Q: What chemical problem does this site pose?

A: The target, a GyrI-like domain-containing protein from Aeromonas simiae, presents aromatic and aliphatic side chains mixed with charged ones. A binder has to cover the oily surfaces without stranding polar groups away from water. All structures and outcomes here come from computation, not measurement, and real binding may differ.

Q: Here is the target: MEIITLPERTVLAQTHTLTLALAEVGLRSATTCPALEQLARQLGLTIDGPWQFVAEGLPERADHPFTLRICLPVQGEHPALTRLPACRCARRLYQGPLNALFEQGYSPLLAAIRAEGRPLIGESREVYHHWAGPDSPDNRIEIQFVLA

And here is the starting minibinder, 72 residues long: MKYSLDEIAKILNKILDKAMEEFDEEDEKYGGKKKKKKPSEYVYMGLIEFYAILLIALLLLEDDEFIEFFMN

The two are predicted to dock like this:
Amino acid sequence: MEIITLPERTVLAQTHTLTLALAEVGLRSATTCPALEQLARQLGLTIDGPWQFVAEGLPERADHPFTLRICLPVQGEHPALTRLPACRCARRLYQGPLNALFEQGYSPLLAAIRAEGRPLIGESREVYHHWAGPDSPDNRIEIQFVLA
Amino acid sequence: MKYSLDEIAKILNKILDKAMEEFDEEDEKYGGKKKKKKPSEYVYMGLIEFYAILLIALLLLEDDEFIEFFMN
Repeated sequence: MEIITLPERTVLAQTHTLTLALAEVGLRSATTCPALEQLARQLGLTIDGPWQFVAEGLPERADHPFTLRICLPVQGEHPALTRLPACRCARRLYQGPLNALFEQGYSPLLAAIRAEGRPLIGESREVYHHWAGPDSPDNRIEIQFVLA
Repeated sequence: MKYSLDEIAKILNKILDKAMEEFDEEDEKYGGKKKKKKPSEYVYMGLIEFYAILLIALLLLEDDEFIEFFMN
């Protein structure tokens, strides 16, 4: 586990309101990501970093809403750009296939956060440094929990 | 709480594997010609983050009935 302060980033983004009772997230991501890449090209923006998926909210029930913000980091200036805020986070880099991500990525990170007595504020971020397919040992996914 | 963090993580890995199998079947329905970028890759990213929020909610609520709701 690493505690770090992350800088603000300029992004093209789209926010989705979801609940744990609605499993639409795959289709929303499949629609949003290509649309954001196309928008970056249309606006003459340079993609300058990996995808970042930001989830916010603490759903206490299956129908309690939370947000997913799909962020594409870019360089350039345009009224459509927004900011991914600076934050202090606990992070862990996971390398491997997706079927071990929760046991080897998320579980150790959350155990370490709890062992240090750090409160979670209900925001998590995923940074997809490298994607080589769900079964690939070469995926590099950075998982982050925002700290107060 | 009935489930440990590691037990919940194992269950979430199984749920993710099943969701990926179901989405792979839909991807095959779109034919053999795929575009330069595969939309199904973005599906996995969304699913991972969705289940990360579920994991946080389950740990903070410590509610066995809520956990059982997602275990079917």

What happens with binder Val43 to Tyr?

A: The predicted effect is positive, and this becomes the running best. In the binder's second helix, valine touches target Gly26, while tyrosine also reaches Leu27. The ring probably helps by covering more surface.

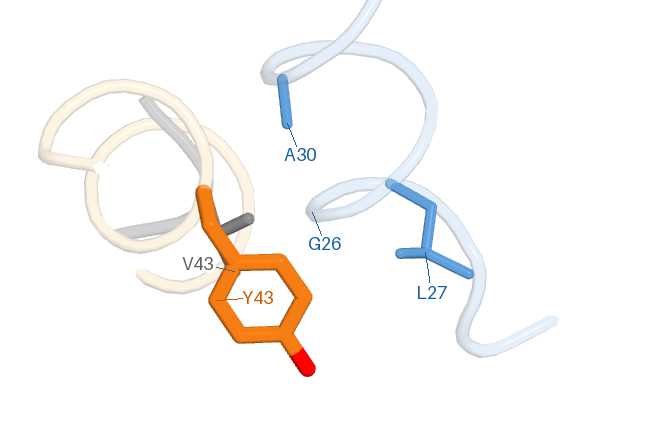
Val43 to Tyr beside target Gly26, Leu27 and Ala30, with the old side chain gray, the new one orange and target residues blue. Throughout, dashed lines are the polar contacts of just the one model drawn; a bond that most other predictions lack is treated as absent in the text.

Q: What about Leu12 to Glu with Phe66 to Met?

A: The pair scores below the running best and is dropped. Leu12 had rested against target Phe102, and binder Phe66 against target Arg61, but the variant cannot be placed reliably. A carboxylate beside the Phe102 ring is a plausible, unproven cause.

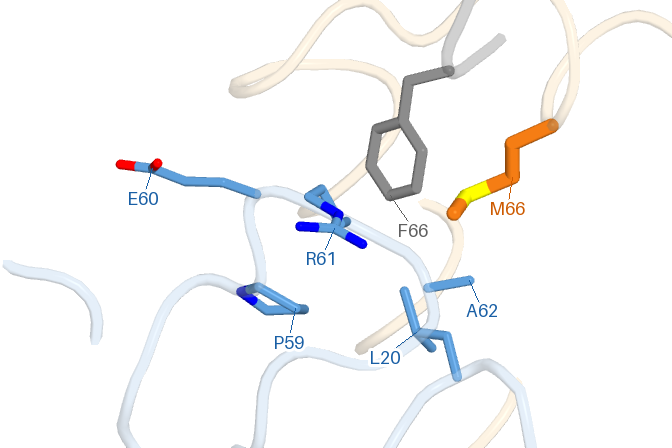
Phe66 to Met, overlaid on the earlier pose near target Leu20, Arg61 and Ala62.

Q: And Ala9 to Gly with Phe69 to Met?

A: This underperforms in silico and is discarded. Previously Ala9 met target Phe102 and Phe69 grazed target Ala62; now the binder's placement is uncertain. Glycine may loosen the first helix, though the substitutions cannot be judged separately.

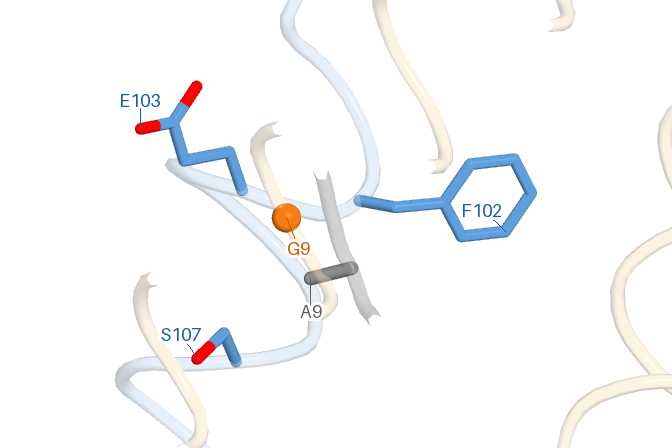
Ala9 to Gly, overlaid on the earlier pose near target Phe102, Glu103 and Ser107.

Q: How do Glu41 to Pro, Tyr51 to Asp and Phe70 to Leu fare?

A: They score about level with the running best and are not kept. Positions 41 and 51 still meet target Trp131 and Phe102 respectively, while Leu70 only brushes target Leu20, where phenylalanine had packed. Gains and losses elsewhere may cancel.

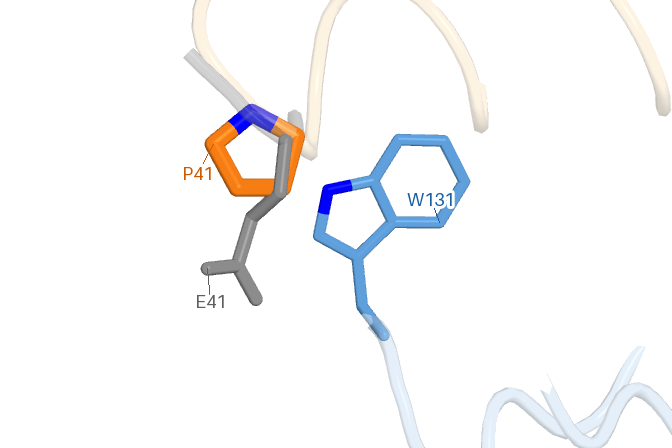
Glu41 to Pro beside target Trp131.

Q: What comes of Glu49 to Met with Phe66 to Tyr?

A: This outperforms the running best in silico, and both carry forward. Glu49 sat against target Phe53, Ala55 and Leu68, close to the negative Glu126. Methionine contacts Phe53, Ala55 and Glu126 without bringing a charge. Tyr66 keeps the contact with target Arg61, so relief of repulsion is the likelier explanation, although it is not isolated.

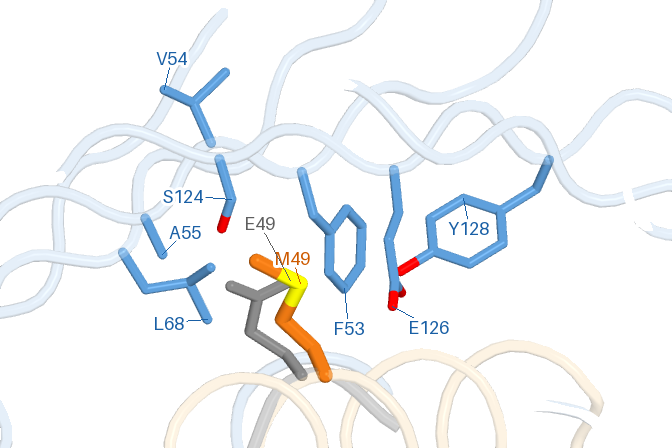
Glu49 to Met among target Phe53, Ala55, Leu68 and Glu126.

Q: What does Gly46 to Ile do?

A: Its predicted effect is negative, so glycine stays. Gly46, in the second helix, hydrogen bonds through its backbone to target Ser29. Isoleucine touches target Val25, Arg28, Ser29, Phe53 and Leu68, but that bond disappears, as does one from binder Tyr42 to Ser29. Its bulk probably prevents the helix from settling closely.

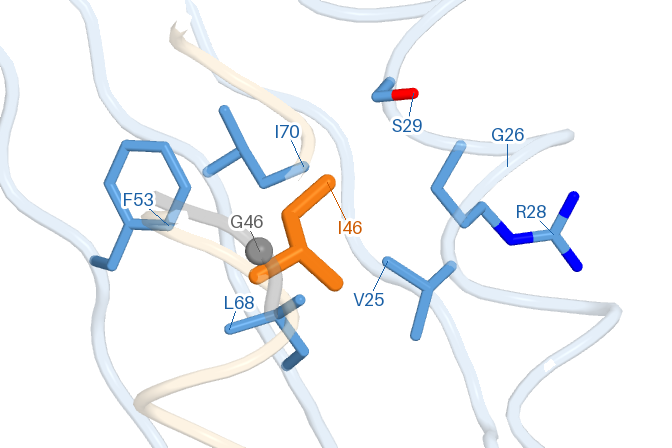
Gly46 to Ile near target Val25, Arg28, Ser29 and Phe53.

Q: And Asn13 to Gly with Tyr43 to Arg?

A: They score far below the running best and are rejected. Asn13 hydrogen bonded to the target backbone at Asn99 and Phe102, whereas glycine makes no lasting contact. Arg43 retains target Gly26 but loses Leu27, and the binder shifts position. Losing the first helix's polar anchor may matter, but either substitution could contribute.

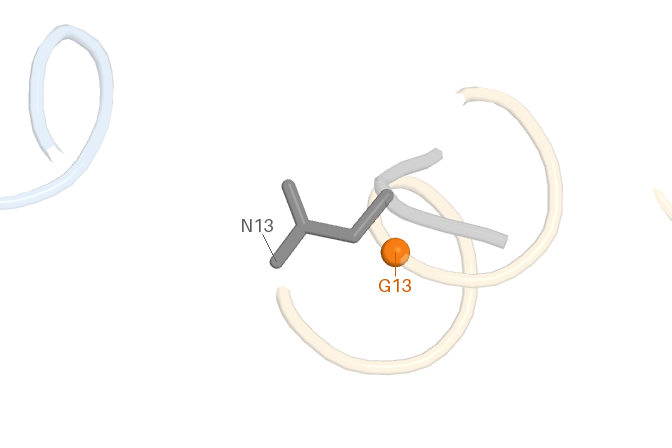
Asn13 to Gly, with the old binder overlaid on the new pose and no target residue near enough to draw.

Q: What about Leu5 to Ile with Pro39 to Ile?

A: The predicted effect is positive, giving a new running best. Ile5 keeps target Ser107 and Leu110 but loses Ala111. Ile39 lightly touches target Ala30 and Pro34, where proline had no consistent partner. These small changes explain little; replacing proline might also steady the second helix.

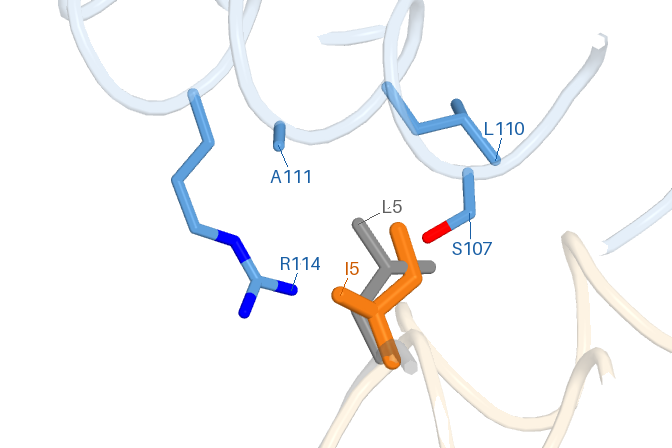
Leu5 to Ile near target Ser107, Leu110 and Ala111.

Q: How does the round with Ala57 to Ser, Leu59 to Val and Leu61 to Tyr go?

A: It scores above the running best, and all three are kept. At this end of the second helix, Ser57 adds a hydrogen bond to the backbone of target Pro59, which alanine only touched. Tyr61 keeps target Glu60, adds Pro59 and bonds to the backbone of Leu58. The backbone of Val59 bonds to target Arg114, which leucine only grazed. These bonds plausibly secure the helix together.

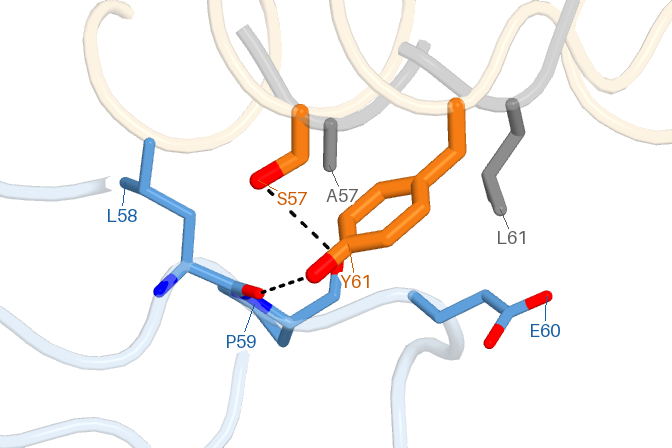
Leu61 to Tyr and Ala57 to Ser beside target Leu58, Pro59 and Glu60.

Q: What follows from Glu41 to Asp with Met45 to Arg?

A: The predicted effect is neutral, and neither is adopted. Asp41 adds a hydrogen bond to its target neighbor Trp131. Arg45 keeps target Phe53 and Tyr128 and exchanges Trp51 for Trp131. Binder Gly46 loses its bond to target Ser29, perhaps offsetting the gains.

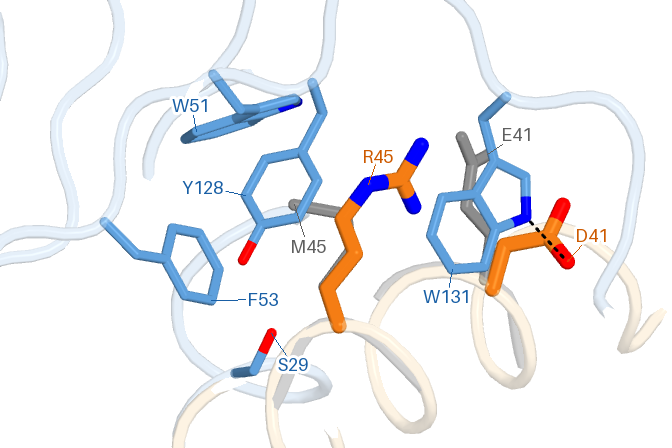
Met45 to Arg and Glu41 to Asp near target Trp51, Phe53, Tyr128 and Trp131.

Q: And Phe23 to Ala with Met45 to Arg?

A: That scores about the same, leaving the running best unchanged. Neither side chain at 23, in the first helix, holds a target contact. Arg45 loses target Trp51 but stays against Phe53 and Tyr128, suggesting that its long chain can partly stand in for methionine.

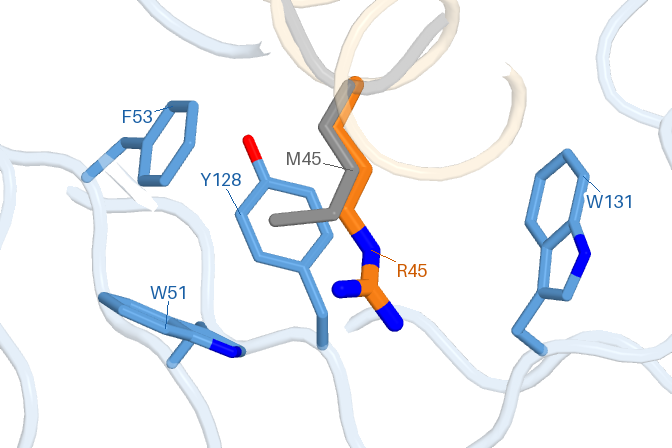
Met45 to Arg among target Trp51, Phe53, Tyr128 and Trp131.

Q: What happens with Ile56 to Arg?

A: It underperforms in silico, so isoleucine remains. Ile56 fits against target Leu58, Tyr106 and Phe145. Arginine gives up Tyr106 while hydrogen bonding to target Ser124 and the backbone of Gly57 and Gly122. Those bonds probably fail to repay the cost of moving a charge from water into hydrophobic surroundings.

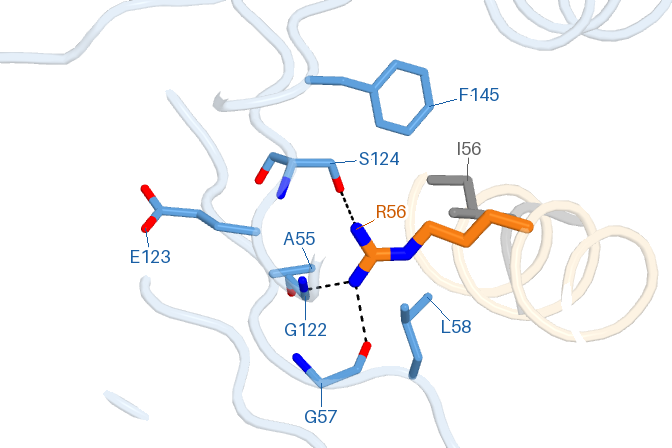
Ile56 to Arg near target Gly57, Leu58, Gly122, Ser124 and Phe145.

Q: What about Tyr44 to Trp with Phe50 to Ile?

A: The predicted effect is strongly negative, and both are dropped. Trp44 keeps target Trp131 and Pro134 and adds Leu98; Ile50 keeps target Leu20 and Val25 and adds the target's Phe66. These local contacts do not explain the decline. Binder Asn13 loses bonds to the target backbone, which may signal a disturbed fit.

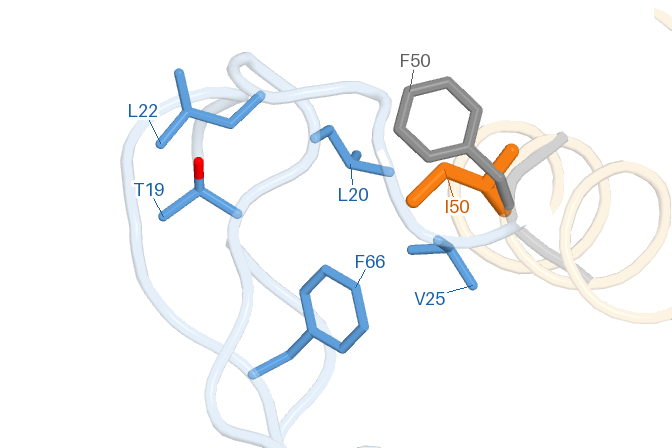
Phe50 to Ile near target Leu20, Val25 and Phe66.

Q: How do Met45 to Leu and Glu62 to Tyr fare?

A: They score far below the running best and are not kept. Leu45 trades target Trp51 for Trp131. In the loop after the second helix, Glu62 formed a salt bridge with target Arg114, while tyrosine finds no stable partner. Since the Arg45 variants lose Trp51 without a clear penalty, the missing bridge is a reasonable suspect, though leucine's branched shape could also matter.

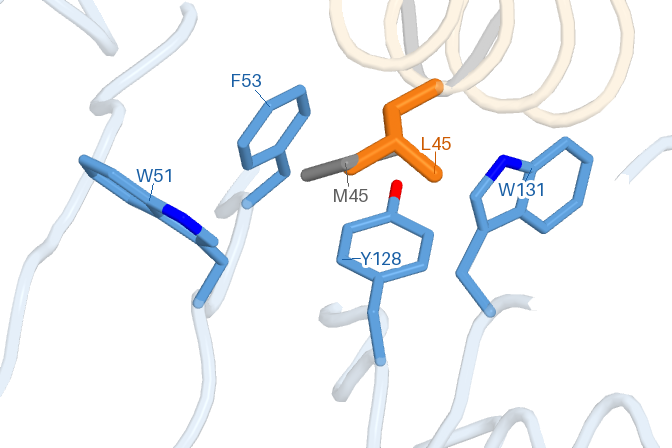
Met45 to Leu among target Trp51, Phe53, Tyr128 and Trp131.

Q: What does Met45 to Arg do alone?

A: It performs on a par with the running best in silico, and methionine stays. Arginine again swaps target Trp51 for Trp131 while keeping Phe53 and Tyr128. Aromatic rings can accommodate a positive charge, which may explain the tolerance here.

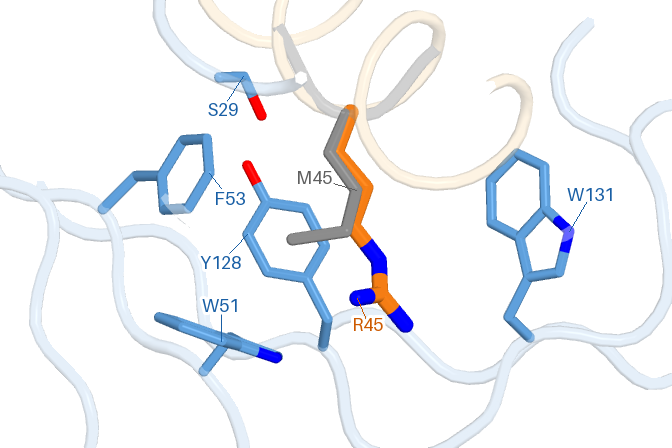
Met45 to Arg near target Ser29, Phe53, Tyr128 and Trp131.

Q: And Glu41 to Asp with Ala52 to Gly?

A: The predicted effect is neutral, so neither carries forward. Asp41 again bonds to target Trp131, while Gly52 only skims target Phe102 and Tyr106, which alanine's methyl group had pressed against. The changes may balance, or both may be minor.

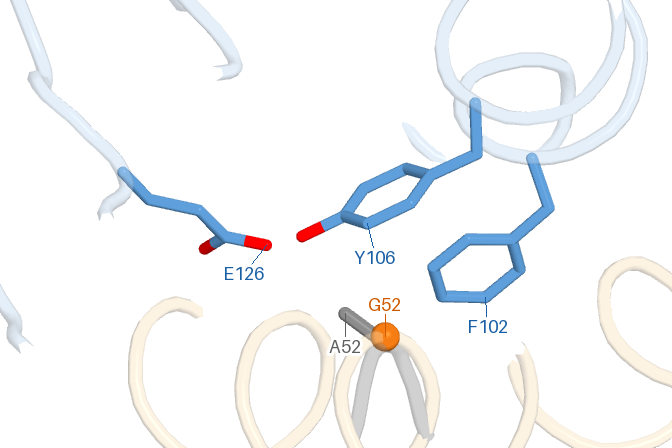
Ala52 to Gly near target Phe102, Tyr106 and Glu126.

Q: What comes of Ile5 to Met with Ile48 to Val?

A: This pair underperforms in silico and is set aside. Met5 retains target Ser107, Leu110 and Ala111. The shorter Val48 keeps target Leu98 and Leu101 but loses Trp131. Binder Asn13 also loses some bonds to the target backbone, so the cost may arise away from the substituted sites.

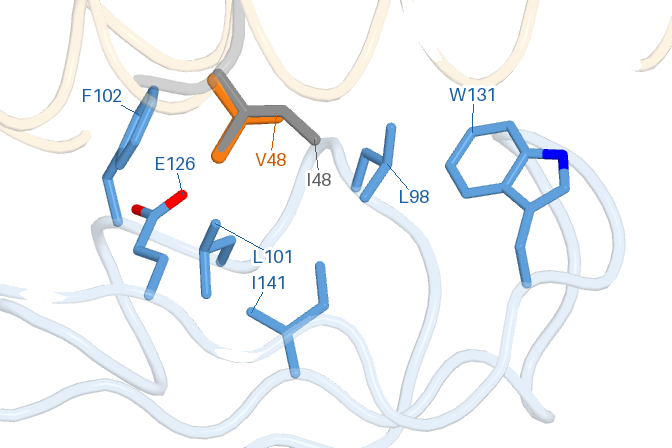
Ile48 to Val near target Leu98, Leu101, Phe102 and Trp131.

Q: And Ile48 to Val by itself?

A: It scores about level with the running best and is not adopted. Valine holds target Leu98 but lets go of Leu101 and Trp131. That tolerance suggests the previous round's decline comes from Met5 or from the combination.

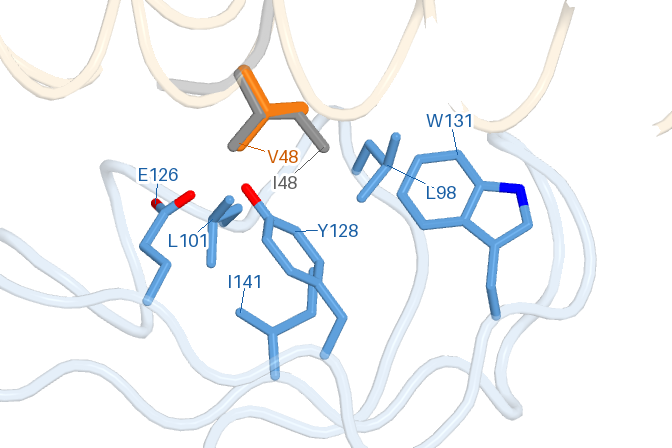
Ile48 to Val near target Leu98, Leu101, Tyr128 and Trp131.

Q: Which design is best overall?

A: The one carrying Ile5, Ile39, Tyr43, Met49, Ser57, Val59, Tyr61 and Tyr66, which scores far above the start and has a confidently predicted interface. Its sequence is: MKYSIDEIAKILNKILDKAMEEFDEEDEKYGGKKKKKKISEYYYMGLIMFYAILLISLVLYEDDEYIEFFMN

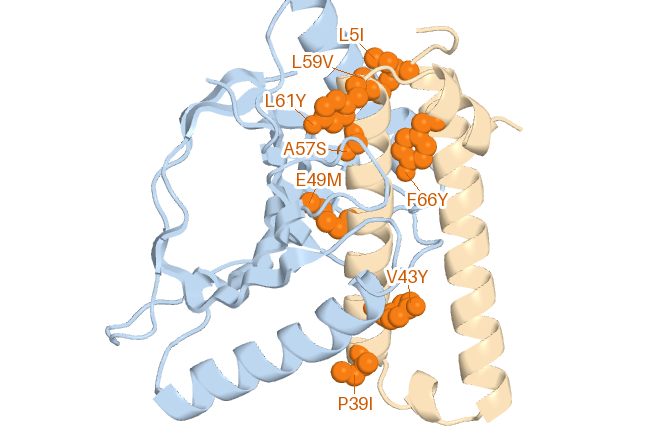
The final complex, with the target pale blue, the binder pale orange and side chains that differ from the start as orange spheres.

Q: What does this target want from a binder?

A: The predictions favor a largely hydrophobic face on the second helix: tyrosine at 43 over target Gly26 and Leu27, uncharged methionine at 49 near target Glu126, and isoleucine at 56 against target Leu58, Tyr106 and Phe145. Glycine suits the close approach at 46. Positions 45 and 48 are more forgiving, accepting arginine and valine respectively.

Around that core, they favor Ala9 and Leu12 against target Phe102, hydrogen bonds from Asn13, Ser57 and Tyr61 to the target backbone, and Glu62 paired with target Arg114. These preferences, like the one at 49, are inferred from combined substitutions.

They disfavor bulk at 46, a positive charge at 56, and the pairing of Trp44 with Ile50, even though each brings new contacts. The modelled interface fares best when side chains fit the available space and polar groups keep suitable partners.